# An antibody Fv against a DUF6953 family protein

An arginine on a helix of the target, a DUF6953 family protein from Pseudomonadota, lay where the heavy and light chains of the starting antibody met. All structures and binding effects described here were computed, and only experiments could confirm them.

Target sequence: MKATASDAAAWMKNFIESNAILYQEVAVGEIIRQFGDHLSTVNSNGNLAISAAVLKVFNTITGNDVVWVRSERMWRKRQPYDSPGRQQP

Starting Fv: VH: QVQLQQSGSELVRPGASVKLSCKASGYTFTSIGIHWVKQRPGQGLEWIGTIYPKRGRTYYDEKFKNKATLTVDTSSSTAFMQLSSLTSEDSAVYFCTRELFLKGGPIGLDYWGQGTLVTVSA VL: QAVVTQESALTTSPGETVTLTCRSSTGAVGDVMPANWVQEKPDHFFTGLIGDTDKRIPGVPARFSGSLIGHKAALTITGAQTEDESVYFCALDEFNDYVFGGGTKLTVL

Predicted structure:
């Protein structure tokens, strides 16, 4: 039975709840290891990435509570100093 | 006014290295990343990588990880790209550009440097 | 590697509406892979137009707009002007890695 995009997305959410920070590189490696490489992709620049299906579920279940920090390529919980929206510098 | 002023053209031999500069003015240099882009005639644009000056974090397209090295000097608001082991494939115009970031997230690559021509010739 | 595809050339006339498109062979343009649009004028004069798929960069004329058509990014120029004759590149944002299309040469006659 193959793991689903929801399984991986739930893991990502729980990881952030337990560890505060989730780097994209860590997330893609653990998703492949725990759930399978069908939930990953190689982007146009040759780098491993999380599949769009996983990210869509993840974005839905975390809503506005989790942000993507572009300069660090990581997710964390929203803080009072954050701008509106999910993406932060 | 925002400006990205790039260093002058380079004529270099195969096997050499070159270090290109991109001096930023008119905004807070440490607030957002500088991206580097290669343009060869007939090849369009290739993204090389980015550097975020605040912590010096760098990210590269896989094709450029062993070709380009991105650095910054925050005291002079200048980003640098060193290209090593030059071949004729490296002959191109190289641009720096910044990623605009406003309330509500990143908007895009708003300001570009004027480009630096690198010619690799035996 | 993924290919980002744009029309190679389009021709329009002053006052007409023209739409340029941009697609990826590896995924859909959207929330997880937003598009950016950049204008190149001679000689190597680049400026940004649109980011995050539909966000006009401050100072860009209102005739430029970004949108989605299915899985493609679209740049629409409503009421094209002669100075809009340029090459237009899309750049797809894959976790802050950018990948550029081949560019569309727009001629305004």
């Amino acid at each position: 039975m193959k793991a689903t995009a929801s399984d991986a997305a739930a893991w990502m959410k729980n990881f952030i709840e337990s560890n505060a920070i989730l780097y994209q590189e860590v997330a893609v490696g653990e998703i492949i290891r725990q759930f399978g490489d069908h939930l990953s992709t190689v982007n146009s620049n040759g780098n491993l990435a999380i599949s769009a299906a996983v990210l869509k579920v993840f974005n839905t279940i975390t809503g506005n509570d989790v942000v993507w920090v572009r300069s660090e390529r990581m997710w964390r919980k929203r803080q009072p100093y954050d701008s509106p929206g999910r993406q932060q510098p | 006014q925002v400006q990205l002023q790039q260093s002058g053209s380079e004529l270099v031999r195969p096997g050499a290295s070159v270090k290109l500069s991109c001096k930023a003015s008119g905004y807070t240099f440490t607030s957002i990343g500088i991206h580097w882009v290669k343009q060869r005639p007939g090849q369009g644009l290739e993204w090389i990588g980015t550097i975020y000056p605040k912590r010096g974090r760098t990210y590269y397209d896989e094709k450029f990880k062993n070709k380009a090295t991105l650095t910054v000097d925050t005291s002079s608001s200048t980003a640098f790209m060193q290209l090593s082991s030059l071949t004729s494939e490296d002959s191109a115009v190289y641009f720096c550009t910044r990623e605009l970031f406003l309330k509500g997230g990143p908007i895009g690559l708003d300001y570009w440097g004027q480009g630096t021509l690198v010619t690799v010739s035996a | 590697q993924a290919v980002v595809t744009q029309e190679s050339a389009l021709t329009t006339s002053p006052g007409e509406t023209v739409t340029l498109t941009c697609r990826s062979s590896t995924g859909a343009v959207g929330d997880v892979m937003p598009a950016n649009w950049v204008q190149e004028k001679p000689d190597h004069f680049f400026t940004g137009l649109i980011g995050d798929t539909d966000k006009r960069i401050p100072g860009v004329p209102a005739r430029f707009s970004g949108s989605l058509i299915g899985h493609k990014a679209a740049l629409t120029i409503t009421g094209a002007q002669t100075e809009d004759e340029s090459v237009y590149f899309c750049a797809l944002d894959e976790f802050n890695d950018y990948v550029f299309g081949g560019g569309t040469k727009l001629t305004v006659l």

Numbering is sequential along each chain. Antibody residues are marked heavy or light, and unmarked residues belong to the target. Each candidate was built on the incumbent, the best design at that point.

## Around the Arg70 helix

Proline in place of light Val32, with arginine in place of light Asn96, ranked far worse than the start. The asparagine had hydrogen-bonded to Arg70, whereas the new arginine only grazed Trp68, Arg70 and Arg73, plausibly an awkward setting for a long, positive side chain. The proline kept contact with Leu55 but lost Ala52 and Lys56.

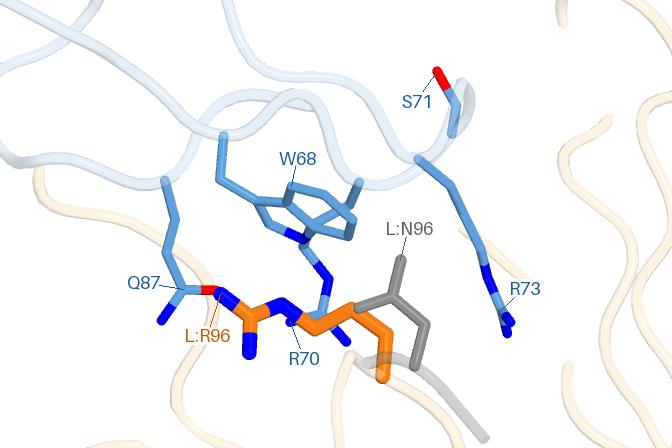
Arginine in place of light Asn96 near Trp68, Arg70 and Arg73, with the old side chain gray, the new one orange and target residues blue. Dashes in these pictures mark polar contacts in a single prediction; the text follows the consensus of the predictions, so the two can differ.

Glutamine in place of heavy Arg55 and tryptophan in place of heavy Phe101 decreased predicted affinity. The glutamine traded a salt bridge with Glu72 for a hydrogen bond to Ser71, and heavy Asp61 lost its bond to Asn45. The tryptophan covered Arg70 and the Gln87–Pro89 tail as phenylalanine had, so the polar losses were the more visible explanation.

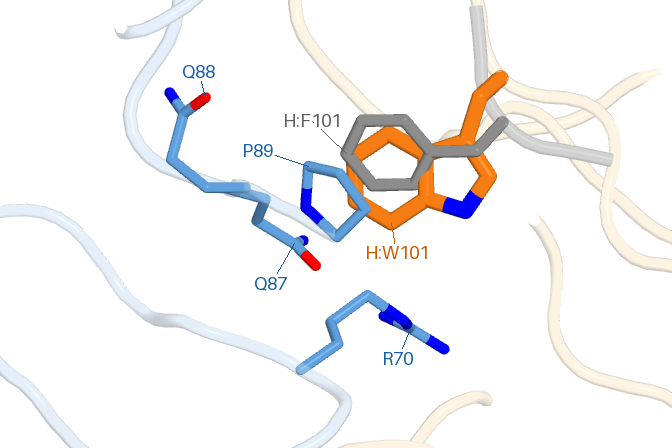
Tryptophan in place of heavy Phe101, with Arg70 and Gln87–Pro89.

A candidate with glycine in place of heavy Arg57 and phenylalanine in place of heavy Tyr59 scored below the incumbent. CDR-H2 gave up a salt bridge to Glu72 and the tyrosine's hydrogen bond to the Ser71 backbone, although the ring still rested against Arg73.

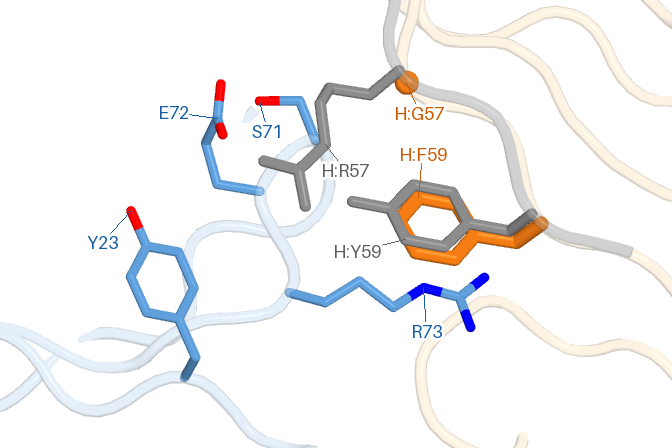
Glycine in place of heavy Arg57 and phenylalanine in place of heavy Tyr59, beside Ser71–Arg73.

Phenylalanine in place of heavy Arg57, glycine in place of heavy Ile107 and tyrosine in place of light Val32 were together predicted to be deleterious. The phenylalanine exchanged the Glu72 salt bridge for contact with Arg73, and the tyrosine reached Asn59 but left Ala52. Heavy position 107 made no lasting contact either way. Heavy Tyr59 lost its bond to Ser71, which may have contributed.

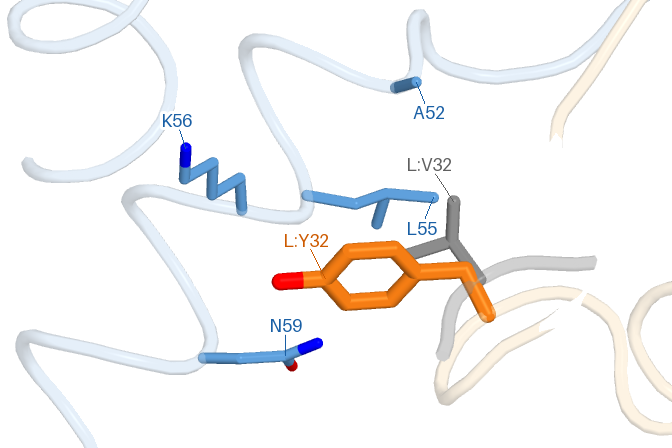
Tyrosine in place of light Val32, near Leu55, Lys56 and Asn59.

Phenylalanine in place of heavy Tyr59, paired with alanine in place of heavy Phe101, was predicted to be neutral. The Ser71 hydrogen bond disappeared, and the small alanine reached only Pro89. New interactions from heavy Arg57 to Glu25 and the Glu72 backbone may have compensated. The starting design remained the incumbent.

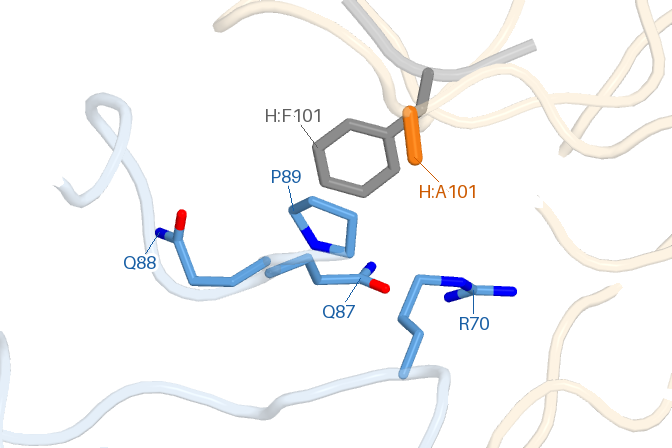
Alanine in place of heavy Phe101, with Arg70 and Gln87–Pro89.

## The light loops and their heavy-chain neighbours

With tyrosine in place of light Val32, serine in place of light Met33 and glycine in place of light Asn96, predicted affinity increased, and all three were carried forward. The tyrosine lay against Leu55 and Lys56, while light position 33 stayed off the target. Glycine surrendered the asparagine's hydrogen bonds to Arg70, so the contacts did not explain the gain. Extra room or backbone freedom in CDR-L3 was one possibility.

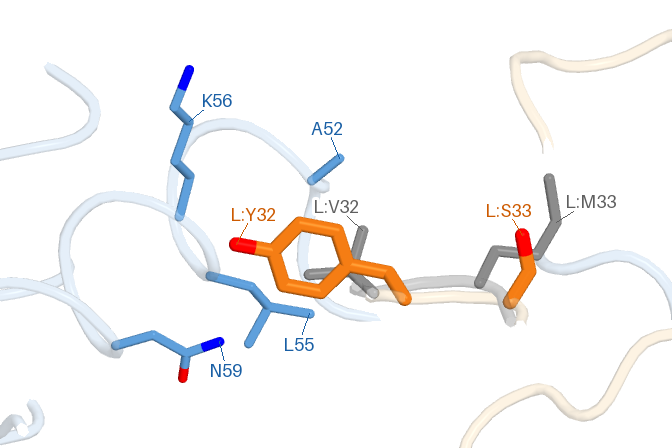
Tyrosine in place of light Val32 and serine in place of light Met33, with Leu55 and Lys56.

Valine in place of heavy Tyr52, tyrosine in place of light Phe95 and isoleucine in place of light Tyr98 ranked worse than this new incumbent. The valine still touched Ser71, and the isoleucine's backbone bonded to Asn45. The new tyrosine added contact with Trp75 but lost a backbone bond to Arg73, while heavy Tyr59 let go of Ser71.

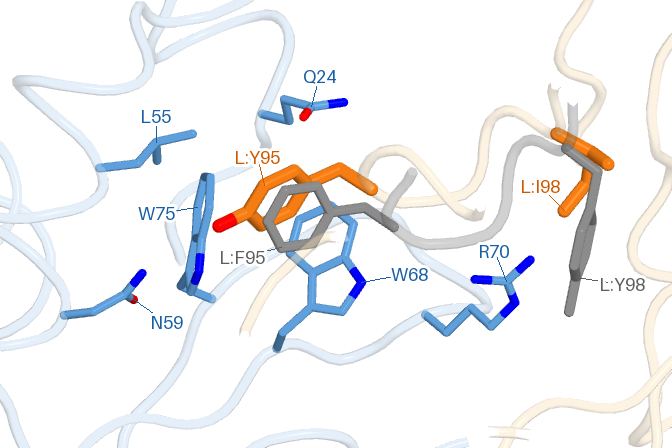
Tyrosine in place of light Phe95 and isoleucine in place of light Tyr98, with Trp68, Arg70 and Trp75.

Lysine in place of heavy Arg55, with glycine in place of heavy Ile107, scored above the incumbent and replaced it. Lysine preserved the positive charge and the Glu72 salt bridge, and the glycine stayed clear of the target. The backbone bond from light Phe95 moved from Arg73 to Trp68, suggesting an indirect adjustment that neither mutation could claim alone.

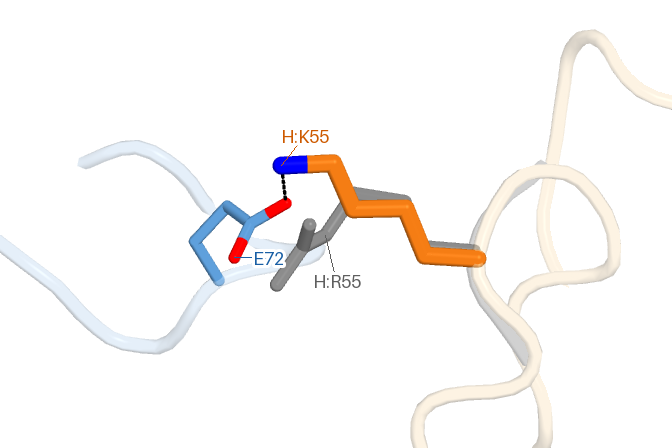
Lysine in place of heavy Arg55, beside Glu72.

Tyrosine in place of heavy Gly105, phenylalanine in place of light Gly96 and leucine in place of light Val99 made binding much less likely, by the model. The tyrosine found no steady partner, and leucine met Ser44 as valine had. The phenylalanine pressed against Trp68, Arg70 and Gln87, but CDR-L3 lost its backbone bonds to Trp68 and Arg73, as though the ring had displaced the loop.

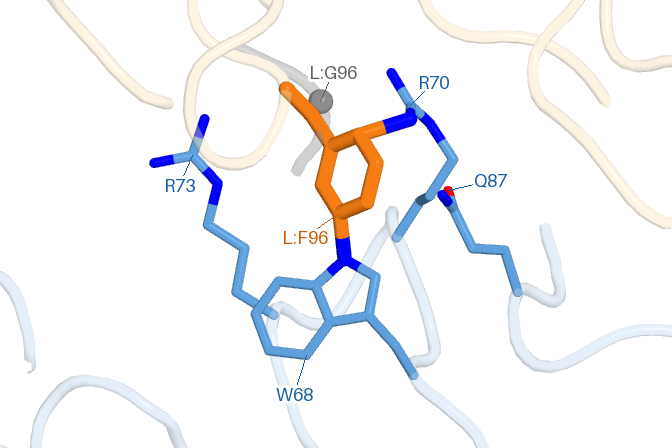
Phenylalanine in place of light Gly96, among Trp68, Arg70, Arg73 and Gln87.

Glycine in place of heavy Tyr59 and arginine in place of light Thr26 left predicted affinity about unchanged, and neither was kept. Removing the ring cost the Ser71 bond and most contact with Arg73. The arginine hydrogen-bonded to Ser44 and the Val42 backbone, where threonine had merely brushed Ser44, so gain and loss may have cancelled.

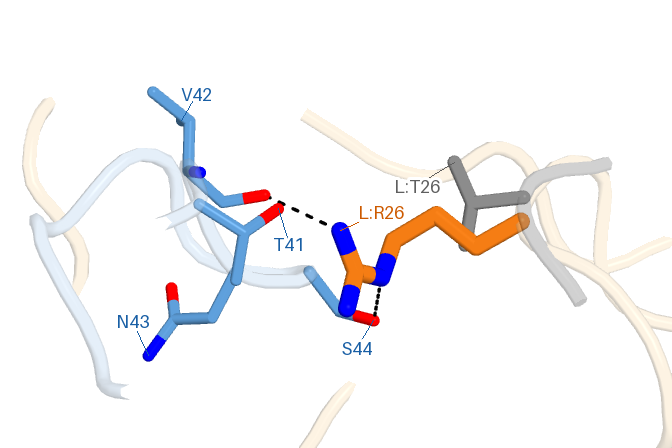
Arginine in place of light Thr26, along Val42–Ser44.

## The acidic residues of CDR-L3

Predicted affinity decreased sharply with proline in place of light Asp97 and leucine in place of light Val99. Proline touched Asn45 and Arg73 but had no charge to sustain the aspartate's salt bridge with Arg73. Leucine retained Ser44, while light Tyr32 and light Phe95 both came away from Leu55.

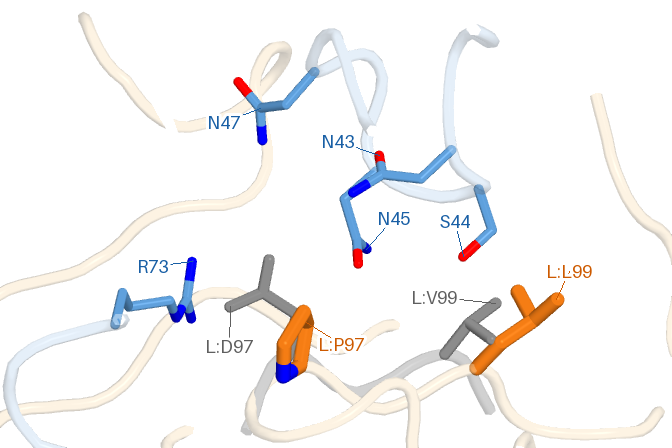
Proline in place of light Asp97 and leucine in place of light Val99, near Ser44, Asn45 and Arg73.

Tryptophan in place of heavy Tyr52, proline in place of heavy Gly104 and histidine in place of light Asp93 scored far below the incumbent. The tryptophan added contact with Arg70, and proline skimmed Pro84 and Gly85 as glycine had. However, Arg70 lost its salt bridge to light Asp93 and its hydrogen bond to light Tyr98, which extra packing seemed unable to replace.

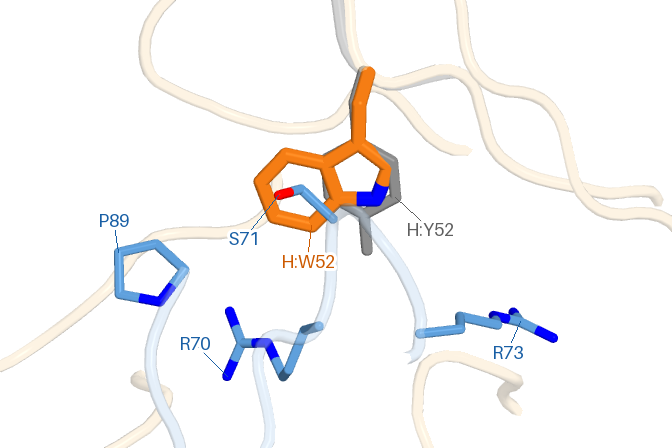
Tryptophan in place of heavy Tyr52, beside Arg70 and Ser71.

Valine in place of heavy Pro106, aspartate in place of light Glu94 and valine in place of light Asp97 were predicted to be strongly deleterious. The heavy-chain valine kept Arg70 but lost Gln87, and the shorter acid held Ser44 only by its backbone. The Arg73 salt bridge vanished again, a likely cost of giving that charge a nonpolar neighbour.

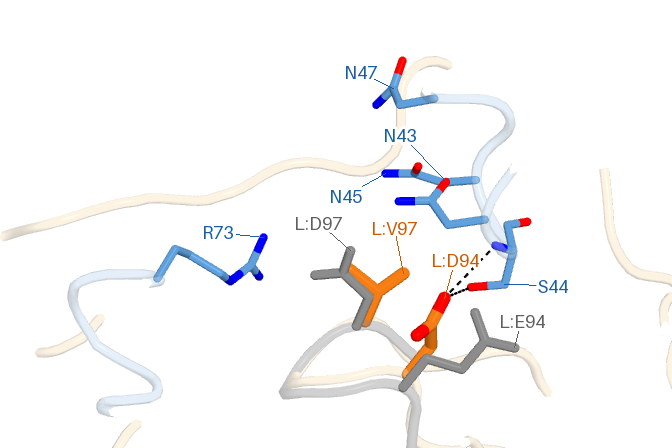
Aspartate in place of light Glu94 and valine in place of light Asp97, near Ser44, Asn45 and Arg73.

A candidate carrying proline in place of heavy Tyr52, serine in place of heavy Phe101 and alanine in place of light Asp97 ranked far worse. The proline scarcely reached Ser71, the serine retained only Pro89, and the alanine could not pair with Arg73. The antibody also shifted on the target, blurring each mutation's share.

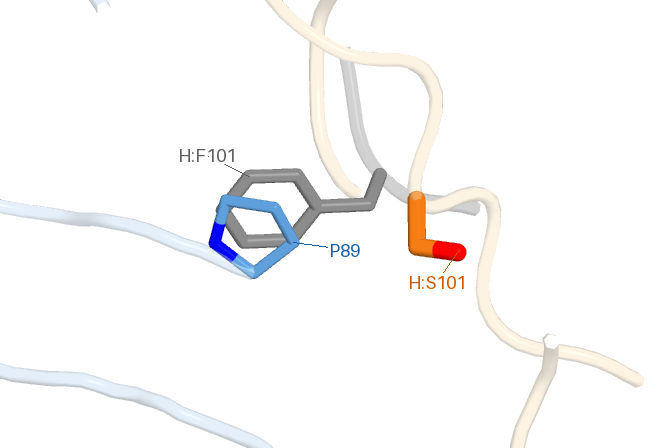
Serine in place of heavy Phe101 near Pro89, with the old binder overlaid on the new pose.

By the model, binding became far less likely with tryptophan in place of heavy Gly104, serine in place of light Gly96 and arginine in place of light Asp97. The tryptophan hardly met the target, and serine kept the backbone bond to Arg73 while touching Arg70. The arginine put a positive charge beside Arg73, probably turning attraction into repulsion.

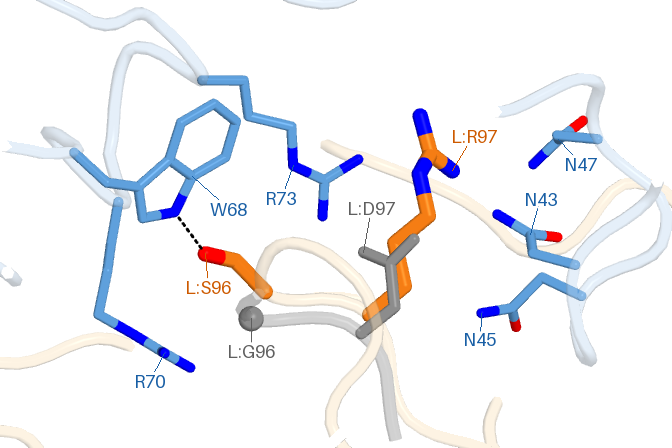
Serine in place of light Gly96 and arginine in place of light Asp97, with Asn45, Arg70 and Arg73.

## CDR-H2, CDR-L1 and the surroundings of Arg70

Phenylalanine in place of heavy Arg57 and tryptophan in place of light Ala35 were predicted to be beneficial, and this candidate became the incumbent. The phenylalanine lay against Glu72 without the former salt bridge. The tryptophan made no lasting target contact, yet light Val29 now met Ala52 and Leu55, and light Asp31 bonded to Asn59, hinting at a reshaped CDR-L1. Because the same phenylalanine had appeared in a lower-ranked candidate, it could not be credited alone.

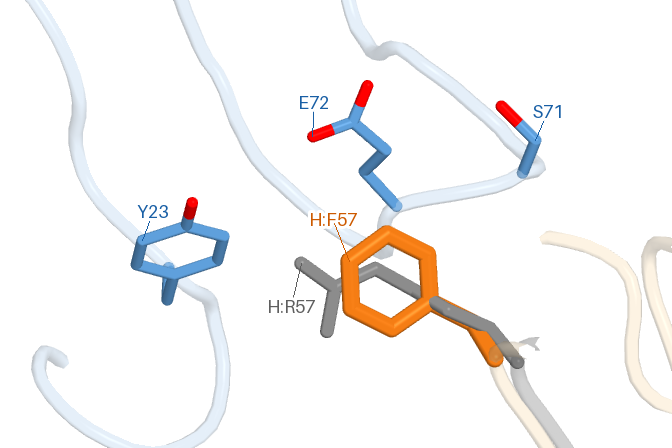
Phenylalanine in place of heavy Arg57, near Tyr23, Ser71 and Glu72.

Glycine in place of heavy Ile32, valine in place of heavy Phe101 and leucine in place of light Tyr98 greatly decreased predicted affinity. Heavy position 32 remained off the target. Valine reached only Pro89, and leucine lacked a hydroxyl, so Arg70 lost both an aromatic neighbour and a hydrogen bond. Heavy framework bonds to Asn45 and Asn47 also broke.

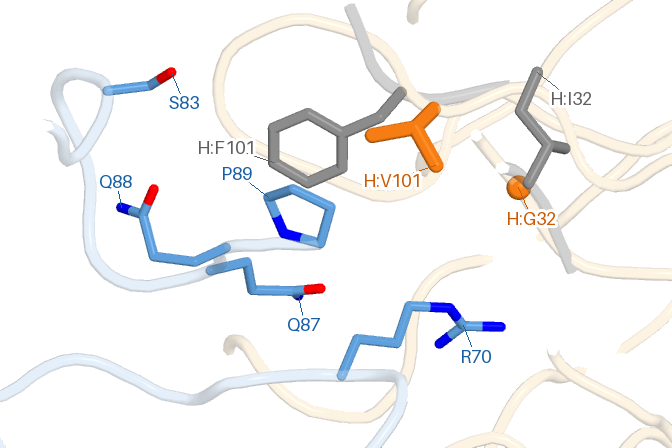
Glycine in place of heavy Ile32 and valine in place of heavy Phe101, with Arg70 and Gln87–Pro89.

Arginine in place of heavy Tyr59, with tyrosine in place of light Asp93, scored far below the incumbent. The arginine lost the bonds to the Ser71 and Glu72 backbones and brought like charge near Arg73. The new tyrosine bonded to Trp68 and touched Arg70 but forfeited the salt bridge, so both target arginines probably had poorer electrostatic surroundings.

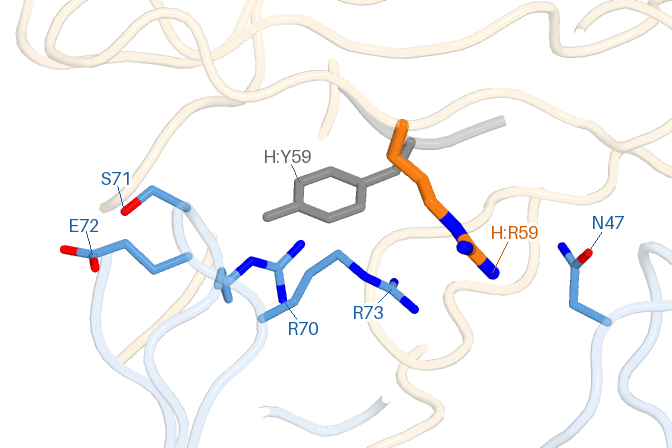
Arginine in place of heavy Tyr59, near Asn47 and Ser71–Arg73.

## The whole interface

The best design overall combined heavy Lys55, Phe57 and Gly107 with light Tyr32, Ser33, Trp35 and Gly96. It ranked far better than the start, and its interface was predicted with confidence.

Final Fv: VH: QVQLQQSGSELVRPGASVKLSCKASGYTFTSIGIHWVKQRPGQGLEWIGTIYPKKGFTYYDEKFKNKATLTVDTSSSTAFMQLSSLTSEDSAVYFCTRELFLKGGPGGLDYWGQGTLVTVSA VL: QAVVTQESALTTSPGETVTLTCRSSTGAVGDYSPWNWVQEKPDHFFTGLIGDTDKRIPGVPARFSGSLIGHKAALTITGAQTEDESVYFCALDEFGDYVFGGGTKLTVL

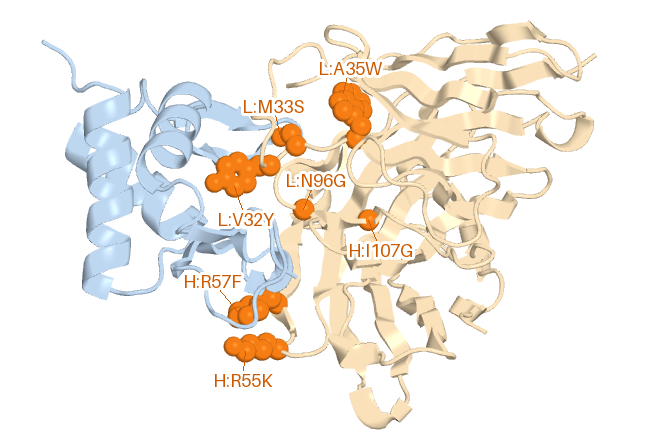
The final complex, with the target pale blue, the antibody pale orange and side chains differing from the start as orange spheres.

The predictions favored acidic partners for the target's arginines: light Asp93 and heavy Glu99 for Arg70, and light Asp97 for Arg73. Every candidate that replaced either aspartate ranked far worse, though always alongside other mutations. Around these charges, the preferred design kept aromatic rings, with heavy Phe101 against Arg70 and the tail, light Tyr98 bonded to Arg70, and light Phe95 on Leu55 and Trp68. Glycine appeared to suit light position 96, where the loop's backbone bonded to the target.

At the edges, the model favored a positive side chain at heavy position 55 facing Glu72, and a CDR-L1 that brought light Asp31 to Arg86 and light Tyr32 to Asn59 and Trp75. Polar groups from light Glu94 and the heavy framework held the Ser44–Asn47 stretch. Heavy Tyr59 and heavy Phe101 were replaced without predicted loss only when new contacts arose elsewhere. The predictions argued against bulk at light position 96, positive charge beside Arg73, and trading either aspartate's salt bridge for packing.